The site on this bacterial thymidylate kinase poses a problem of mixed chemistry. Leucine, methionine and aromatic side chains lie among acids, lysines and amides, spread over both helices and loops. A binder has to cover the greasy parts while accommodating polar groups that would otherwise be surrounded by water.

Target sequence: MSAKFIVIEGLDGSGKATQTKILFDKISAMGKSIKRLEFPDYANESSALVKMYLDGEFGSNPNDVNAYAASSFYAVDRVASFLKFWKKDYDNSDVILSDRYATSNIIYQMSKLDKSEWDNFIEWQEDFEYNKLSVPKPDKVIYLDVEPEVSQKLMSKRYEGDESKKDLHEKNFAFLLECRKSALYAAKKCGWTVINCCENGEIKPIESIAEEIEKAAELNNLC

Starting design, an 87-residue minibinder: DEEDELDFEDLDAEELIRRIFRVLERIADRLPDIPDDEELRKRLDDLVDRFFFRLGEGGVPDSYWKEFLQRALALLREVRRAVERRR

Computed backbone of the complex, before any changes:
């Protein structure tokens, strides 16, 4: 039987890396075999086209590479990484735990499209990677949601209505709102589990979020 | 302040991103002191636009953010010098 495949998603600043490590340590302590992944797979040559894209080798302007083309570079990294590096781990381990996956295309590349195109993009993306490229579909996708106002506070230690910084803070808040909108839409459409990382306008304690993640991962089904 | 400009080699992407944002804030704080320097204003605007463009990709490598932070710190130094020259 193939591994239980768990994906952790979240915007930068959500504590995703910390929470992924905590869950990895918990599963290892249960005596289960586990492989930890991170995408894009920058440690390996499978990510070569992603690196070229990010370096601007295909153009430096936002419209030079459309959402489908950009998604394809990330998808090729995942399928090459799977076939070359972790297919045997997927077939033989108890758990695969990934920090990002094909789900990131839906969060980040879909947000570049008009909302009227979002359902078509999701259908294309899931068919392209899970059916056509045949990379494993996750058993569980967990999205770590941080409210934009809390994210903004965490980003800046010194904001007090300073006019010289107004544009930067407005751009950051608009960015956070747009990314969260696409992520929550994706979560609803795709059936991802959303963990609210905030309580009373503050980020929750690390241990509290880790307990919610463990529950969402449904680890009691592991043999 | 000096923590933000030094010792970033062991930082993960999330902390690198926060540090870049704080450096961009510091540059923006100083620009009103040099209102006649349109070149430095344009360079800040370009850095900010590039920052959010790449932040919107998700999962950009740590090495990209380290290089970006170095560029932001270089601009901060240029802005500080420009402010000093006008005093």
């Amino acid at each position: 039987m193939s591994a239980k495949f768990i994906v952790i998603e979240g915007l930068d600043g959500s504590g995703k890396a910390t929470q992924t490590k905590i869950l990895f340590d918990k599963i290892s302590a249960m005596g289960k075999s586990i492989k930890r992944l991170e995408f894009p797979d920058y440690a390996n040559e499978s990510s070569a086209l992603v690196k070229m894209y990010l370096d601007g080798e295909f153009g430096s302007n936002p419209n030079d590479v459309n959402a489908y083309a950009a998604s394809s570079f990330y998808a090729v990294d995942r399928v090459a990484s799977f076939l070359k590096f972790w297919k045997k781990d997927y077939d033989n381990s108890d758990v695969i735990l990934s920090d990002r996956y094909a789900t990131s295309n839906i969060i980040y590349q879909m947000s570049k499209l008009d909302k009227s195109e979002w359902d078509n993009f999701i259908e294309w993306q899931e068919d392209f990677e899970y059916n056509k490229l045949s990379v494993p579909k996750p058993d569980k996708v967990i999205y770590l949601d941080v409210e934009p106002e809390v994210s903004q506070k965490l980003m800046s230690k010194r904001y007090e209505g300073d006019e010289s910084k107004k544009d930067l803070h407005e751009k950051n808040f608009a960015f956070l709102l747009e990314c969260r909108k696409s992520a929550l839409y994706a979560a609803k459409k795709c059936g991802w589990t959303v963990i609210n990382c905030c309580e009373n306008g503050e980020i929750k304690p690390i241990e509290s979020i880790a307990e919610e993640i463990e529950k969402a991962a449904e680890l009691n089904n592991l043999c | 302040d000096e923590e933000d400009e030094l010792d970033f080699e062991d930082l993960d992407a999330e902390e690198l991103i926060r540090r870049i944002f704080r450096v961009l804030e510091r540059i923006a704080d100083r620009l009103p002191d040099i209102p006649d320097d349109e070149e430095l204003r344009k360079r800040l605007d370009d850095l900010v636009d590039r920052f959010f463009f790449r932040l919107g990709e998700g999962g950009v490598p740590d090495s990209y953010w380290k290089e970006f932070l170095q560029r932001a710190l270089a601009l901060l130094r240029e802005v500080r010098r420009a402010v000093e020259r006008r005093r």

The structures and the changes in binding described here all came from computer prediction, and none was measured at the bench. Each variant was made from the current lead, meaning the best design up to that point, and compared with it.

## Variant 1: E14V+R18N

With E14V+R18N in the binder's first helix, predicted binding was sharply reduced. E14 had rested against the target's loop residue G13, while R18 had only grazed the target's L154 and M155. The variant could not be placed reliably on the target, so there were no new contacts to interpret. Both mutations removed a charge and shortened a side chain, and valine also suits a helix less well than glutamate, but their effects could not be separated. The starting design remained the lead.

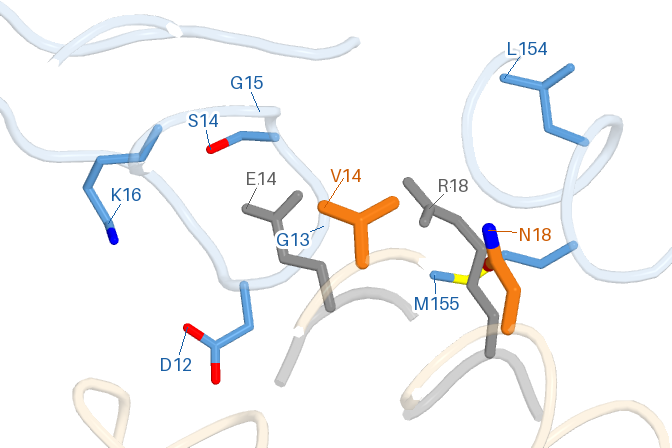
E14V+R18N near the target's G13, L154 and M155, with old side chains in gray, new ones in orange and target residues in blue. Here and below, any dashes link polar atoms that lie close in one sampled model; some don't hold up in repeat predictions, and the text doesn't count them.

## Variant 2: L44Y

L44Y, in the second helix, was expected to give a stronger binder. The leucine had made no consistent contact with the target, and the larger tyrosine just reached the target's L168. Elsewhere, the binder's L55 lost its contact with the target's D12. The ring may have extended the hydrophobic cover around L168, but so light a touch does not really explain the gain. L44Y was carried forward.

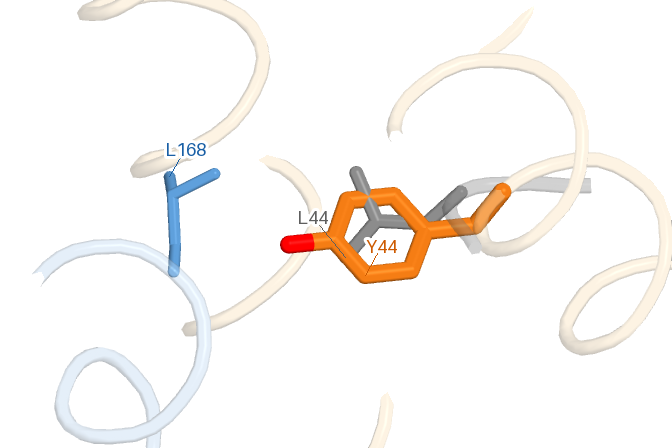
L44Y beside the target's L168.

## Variant 3: D49H+R54K

D49H+R54K, both in the second helix, left predicted binding essentially unchanged. D49 had only brushed the target's K171 in the current lead, whereas histidine lay against the target's N61 and hydrogen-bonded to it and to the backbone of S60. The binder's R54 had rested on the target's L54 and hydrogen-bonded to the backbone of Y53 and L54, but lysine kept only the bond to L54. The binder's V48 and F53 also gained contacts with the target's K171 and N61, respectively. Gains and losses may have cancelled, or neither may have mattered much. The pair was not kept.

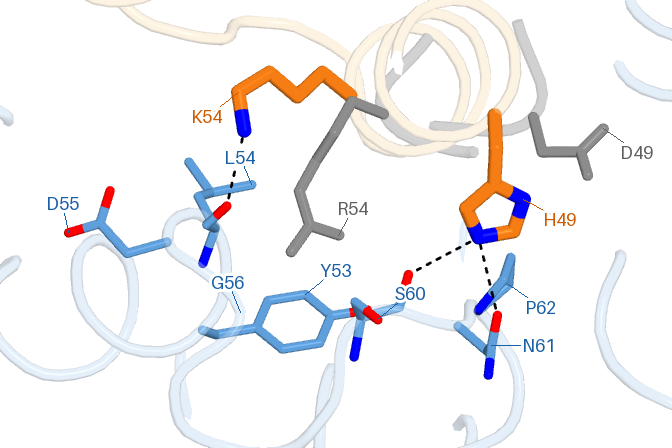
D49H+R54K with the target's Y53, L54, S60 and N61.

## Variant 4: D29S

The modelled interaction got stronger with D29S, in the first helix. The aspartate had looked well connected, with a hydrogen bond to the target's S164 and a salt bridge to K165, but it also sat close to the target's acidic D162. Serine only skimmed these residues. Relief of the repulsion from D162 plausibly outweighed the lost bonds, especially since salt bridges near a protein surface often contribute little. D29S joined L44Y in the lead.

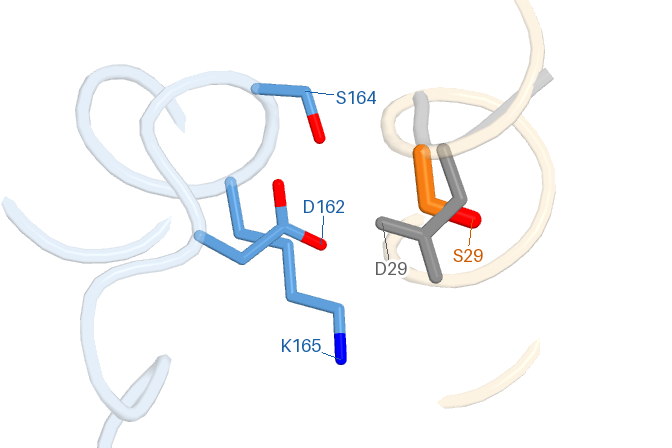
D29S with the target's D162, S164 and K165.

## Variant 5: E2I

E2I, in the loop at the binder's N-terminus, made no appreciable difference to predicted binding. Neither glutamate nor isoleucine had any lasting contact with the target, so exchanging a charge for a hydrophobic group had nothing obvious to act on. The mutation was left out.

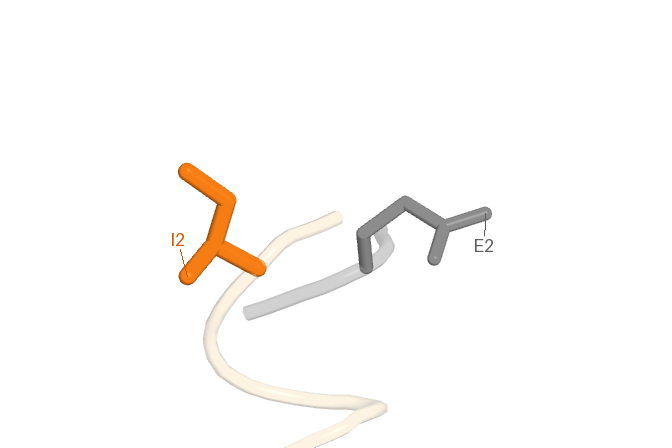
E2I, with no target residue near enough to be drawn.

## Variant 6: R22Q+L55R

Predicted binding improved with R22Q+L55R. Position 22, in the first helix, stayed marginal: arginine had grazed the target's S156, and glutamine grazed M155. In the second helix, L55 had rested against the target's F175. Arginine preserved that contact while adding a salt bridge to the target's D12 and a hydrogen bond to N172. The binder's V48 also gained contact with the target's K171, and its I17 lost contact with M155.

Arginine fits such a mixed patch because its hydrocarbon stem can lie along a ring while its charged tip reaches polar partners. That made L55R the likelier contributor, although it was never tested alone. Both mutations were carried forward.

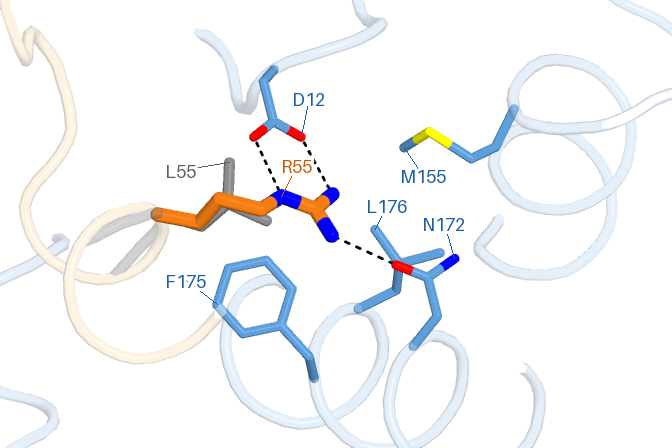
L55R with the target's D12, N172 and F175.

## Variant 7: V60M

With V60M, in the loop after the second helix, the modelled interaction stayed about as strong. Methionine lay against the target's L54 just as valine had, and the extra length found no new partner. The binder's R54 lost its hydrogen bond to the backbone of the target's Y53 at no evident cost. V60 was retained.

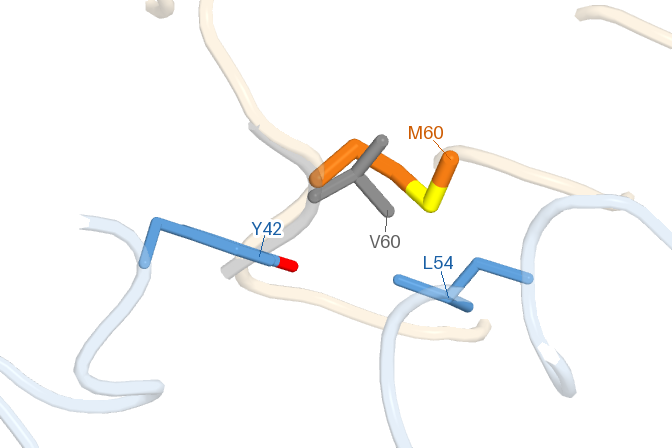
V60M near the target's Y42 and L54.

## Variant 8: E25T+E57M

E25T+E57M was expected to be a weaker binder. In the first helix, E25 had hydrogen-bonded to the target's S156 and H169. Threonine touched K165, L168 and H169 but made neither bond. In the second helix, E57 had hydrogen-bonded to the target's Y53, Y74 and Q109 and formed a salt bridge with K112. Methionine kept only the nonpolar contact with Y53 and L54.

Some new packing appeared elsewhere, but it apparently could not replace the polar networks. The loss could not be divided between the mutations, and neither was kept.

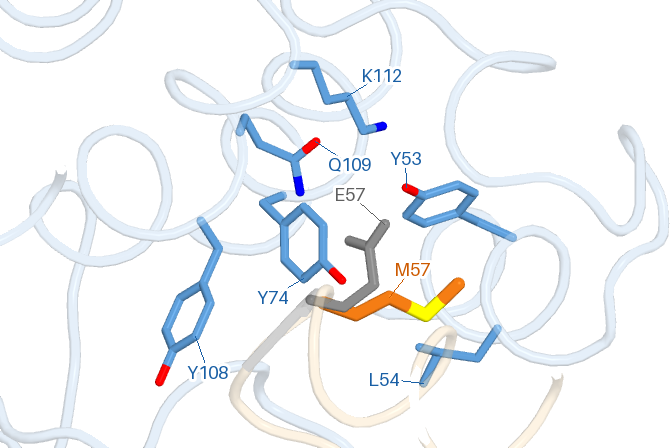
E57M among the target's Y53, L54, Y74, Q109 and K112.

## Variant 9: A28H

A28H, in the first helix, reduced predicted binding. Alanine had only just reached the target's S164, whereas histidine pressed against S164 and K165 and hydrogen-bonded to the S164 backbone. The binder's I17 regained contact with the target's M155, while its P32 lost contact with S164. The ring may have crowded this edge of the interface, though the contacts offered no clear explanation. A28 stayed.

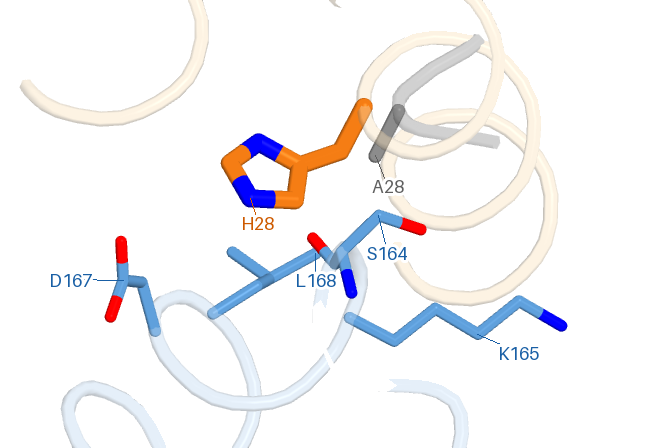
A28H beside the target's S164 and K165.

## Variant 10: G56V

The modelled interaction became much weaker with G56V, in the second helix. Glycine had sat in faint contact with the target's Y108 and F175, and valine packed against F175. The binder's R26 also ended up near the like-charged R158 of the target, and its R54 lost the bond to the Y53 backbone. A branched side chain may have left too little room for the helix to settle against the aromatic rings, disturbing the fit farther away. Glycine was retained.

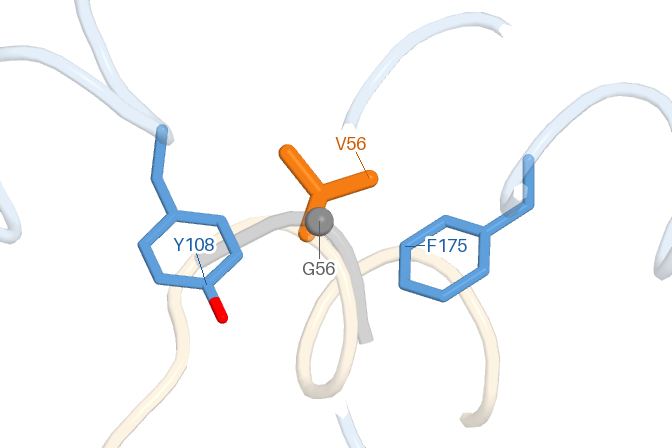
G56V with the target's Y108 and F175.

## Variant 11: E25V+V60A

Predicted binding fell steeply with E25V+V60A. Like threonine before it, valine at 25 touched the target's K165, L168 and H169 without the glutamate's hydrogen bonds to S156 and H169. Alanine at 60 reduced the packing against the target's L54 to a light touch. New hydrogen bonds from the binder's E14 to the target's K16 backbone, and from the A28 backbone to the target's S164, did not compensate. The lost E25 bonds were a plausible cause, but this pair did not isolate them. Both mutations were discarded.

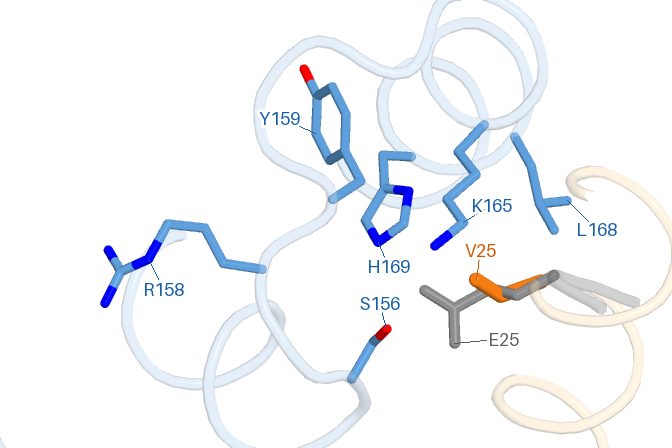
E25V with the target's S156, K165, L168 and H169.

## Variant 12: V60G

V60G left predicted binding about where it was. Glycine gave up the contact with the target's L54 and only brushed Y42. The neighborhood rearranged: the binder's F53 settled against the target's Y53 and L54, and its R54 formed a salt bridge with the target's D55. Meanwhile, the bonds from R54 to the Y53 backbone and from the G59 backbone to the target's Y42 disappeared.

Tolerance of both glycine and methionine at 60 pointed toward E25V as the main problem in the previous variant, without proving it. The lead did not change.

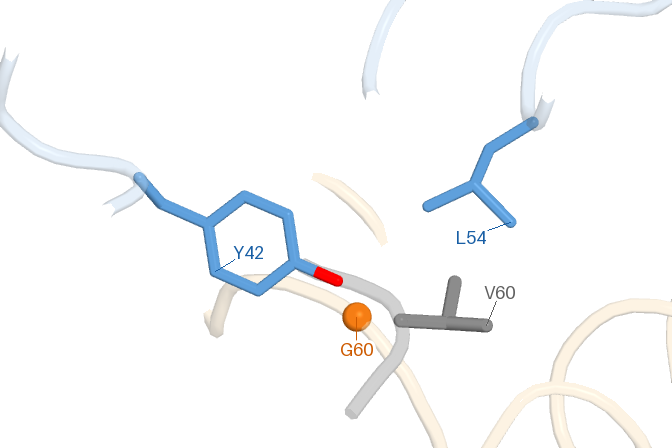
V60G near the target's Y42 and L54.

## Variant 13: F21R+R50L

F21R+R50L was expected to be a far weaker binder. F21, in the first helix, had nestled among the target's M155, S156, L168, H169 and N172, while R50, in the second, had no persistent target contact. No trustworthy bound arrangement emerged for the variant. Putting a charge into the partly hydrophobic pocket that held the ring was the more obvious suspect, although R50L could have affected the binder itself. Neither was adopted.

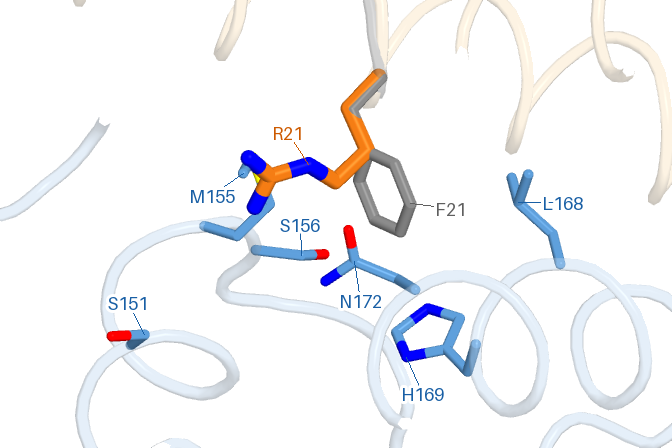
F21R, with the variant laid onto the earlier design's pose, among the target's M155, S156, L168, H169 and N172.

## Variant 14: F21Y

Predicted binding held steady with F21Y. Tyrosine kept the contacts with the target's M155, L168, H169 and N172, lost the one with S156, and gained no hydrogen bond through its hydroxyl. This was consistent with the aromatic ring doing the useful work in the pocket. F21 remained in the lead.

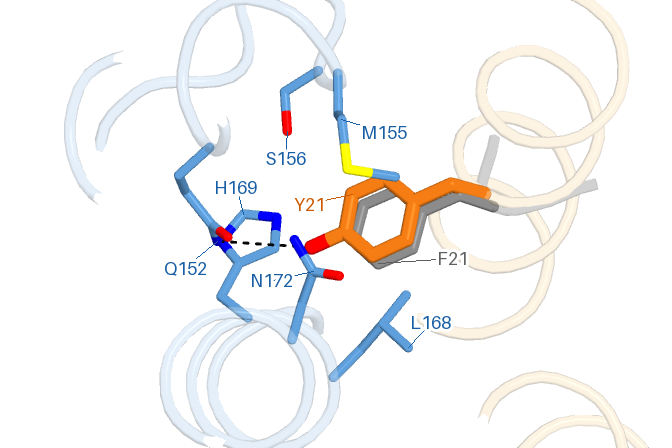
F21Y among the target's M155, S156, L168, H169 and N172.

## Variant 15: E57K

E57K weakened the modelled interaction. Lysine still lay against the target's Y53 and L54 and hydrogen-bonded to Y53, but it lost the bonds to Y74 and Q109 and put a positive charge beside K112, the glutamate's salt-bridge partner. The binder's R54 also lost its hold on the target's Y53 and L54, while its Y64 gained a hydrogen bond to the target's D55. The broken network and reversed charge probably both contributed, and E57 was kept.

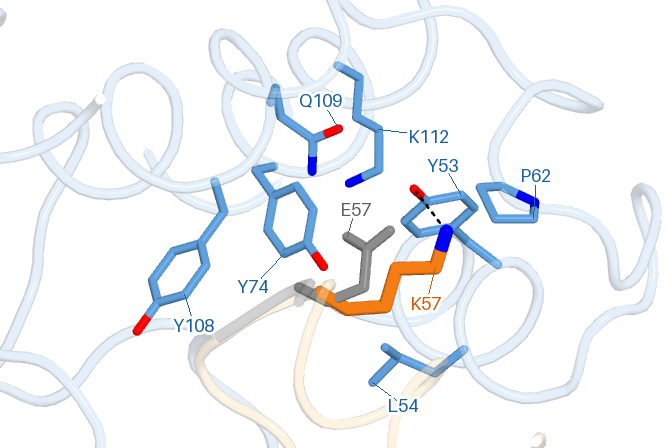
E57K with the target's Y53, L54, Y74, Q109 and K112.

## Variant 16: E57I

With E57I, predicted binding was reduced. Isoleucine preserved the packing against the target's Y53 and L54 but could make none of the glutamate's polar interactions. Additional contacts from the binder's F53 to the target's S60 and N61, and from its P61 to L54, did not make up the difference. Because an uncharged residue also lost ground, repulsion was unlikely to be the whole story with lysine, and the carboxylate itself seemed valuable. The mutation was dropped.

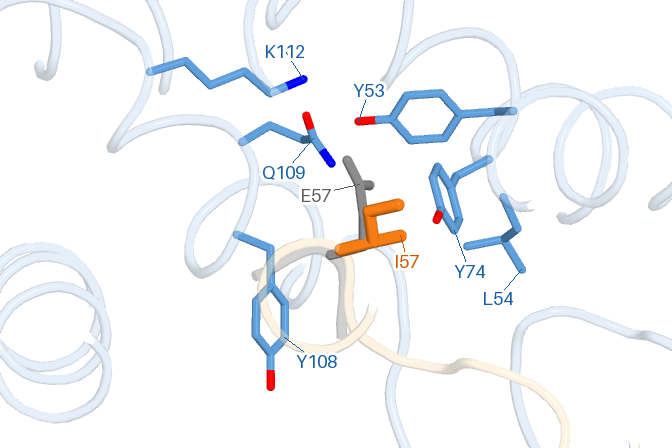
E57I with the target's Y53, L54, Y74, Q109 and K112.

## Variant 17: R55H+E57A

The modelled interaction was greatly weakened by R55H+E57A. Histidine at 55 touched the target's F175 and hydrogen-bonded to D12, but lacked the arginine's salt bridge and its bond to N172. Alanine at 57 made only glancing contacts where glutamate had been bonded to the target's Y53, Y74, Q109 and K112. The binder's F53 gained packing, while its V48 and R54 lost some. Weakening neighboring polar anchors together could explain the size of the drop, though their shares were unknown. Neither mutation was kept.

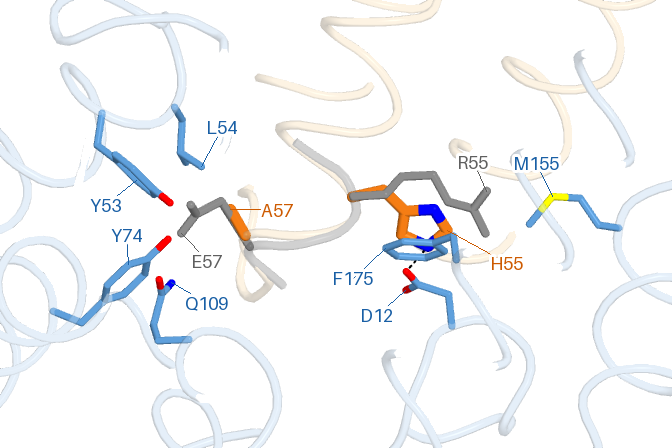
R55H+E57A with the target's D12, Y53, Y74, Q109 and F175.

## The overall best design

The best design was variant 6, carrying R22Q+D29S+L44Y+L55R. It was expected to be a much stronger binder than the starting design, and its interface was predicted with confidence.

Final sequence: DEEDELDFEDLDAEELIRRIFQVLERIASRLPDIPDDEELRKRYDDLVDRFFFRRGEGGVPDSYWKEFLQRALALLREVRRAVERRR

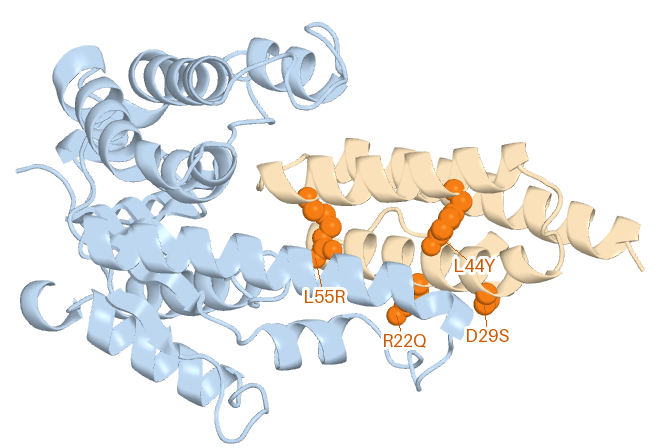
The whole final complex, with the target in pale blue, the binder in pale orange and the side chains that differ from the start as orange spheres.

## What this target wants from a binder

The predictions favored an aromatic core flanked by well-matched polar groups. At binder position 21, phenylalanine or tyrosine suited the pocket formed by the target's M155, L168, H169 and N172. The binder's V48 and F52 covered the adjoining surface around L168 and K171, though neither was mutated.

The best-supported polar anchor was glutamate at 57, facing the target's Y53, Y74, Q109 and K112. Glutamate at 25, bonded to S156 and H169, and arginine at 55, spanning D12, N172 and F175, also appeared favored, on evidence from paired mutations only. The predictions preferred glycine to valine at 56, alanine to histidine at 28, serine to aspartate at 29 and tyrosine to leucine at 44. Positions 2 and 60 looked permissive.

They argued against trading the glutamate anchors for hydrophobic contact, adding bulk at 28 or 56, and placing like charges beside the target's D162 or K112. More tentatively, they disfavored a charge in the pocket at 21 and changing E14 and R18 together.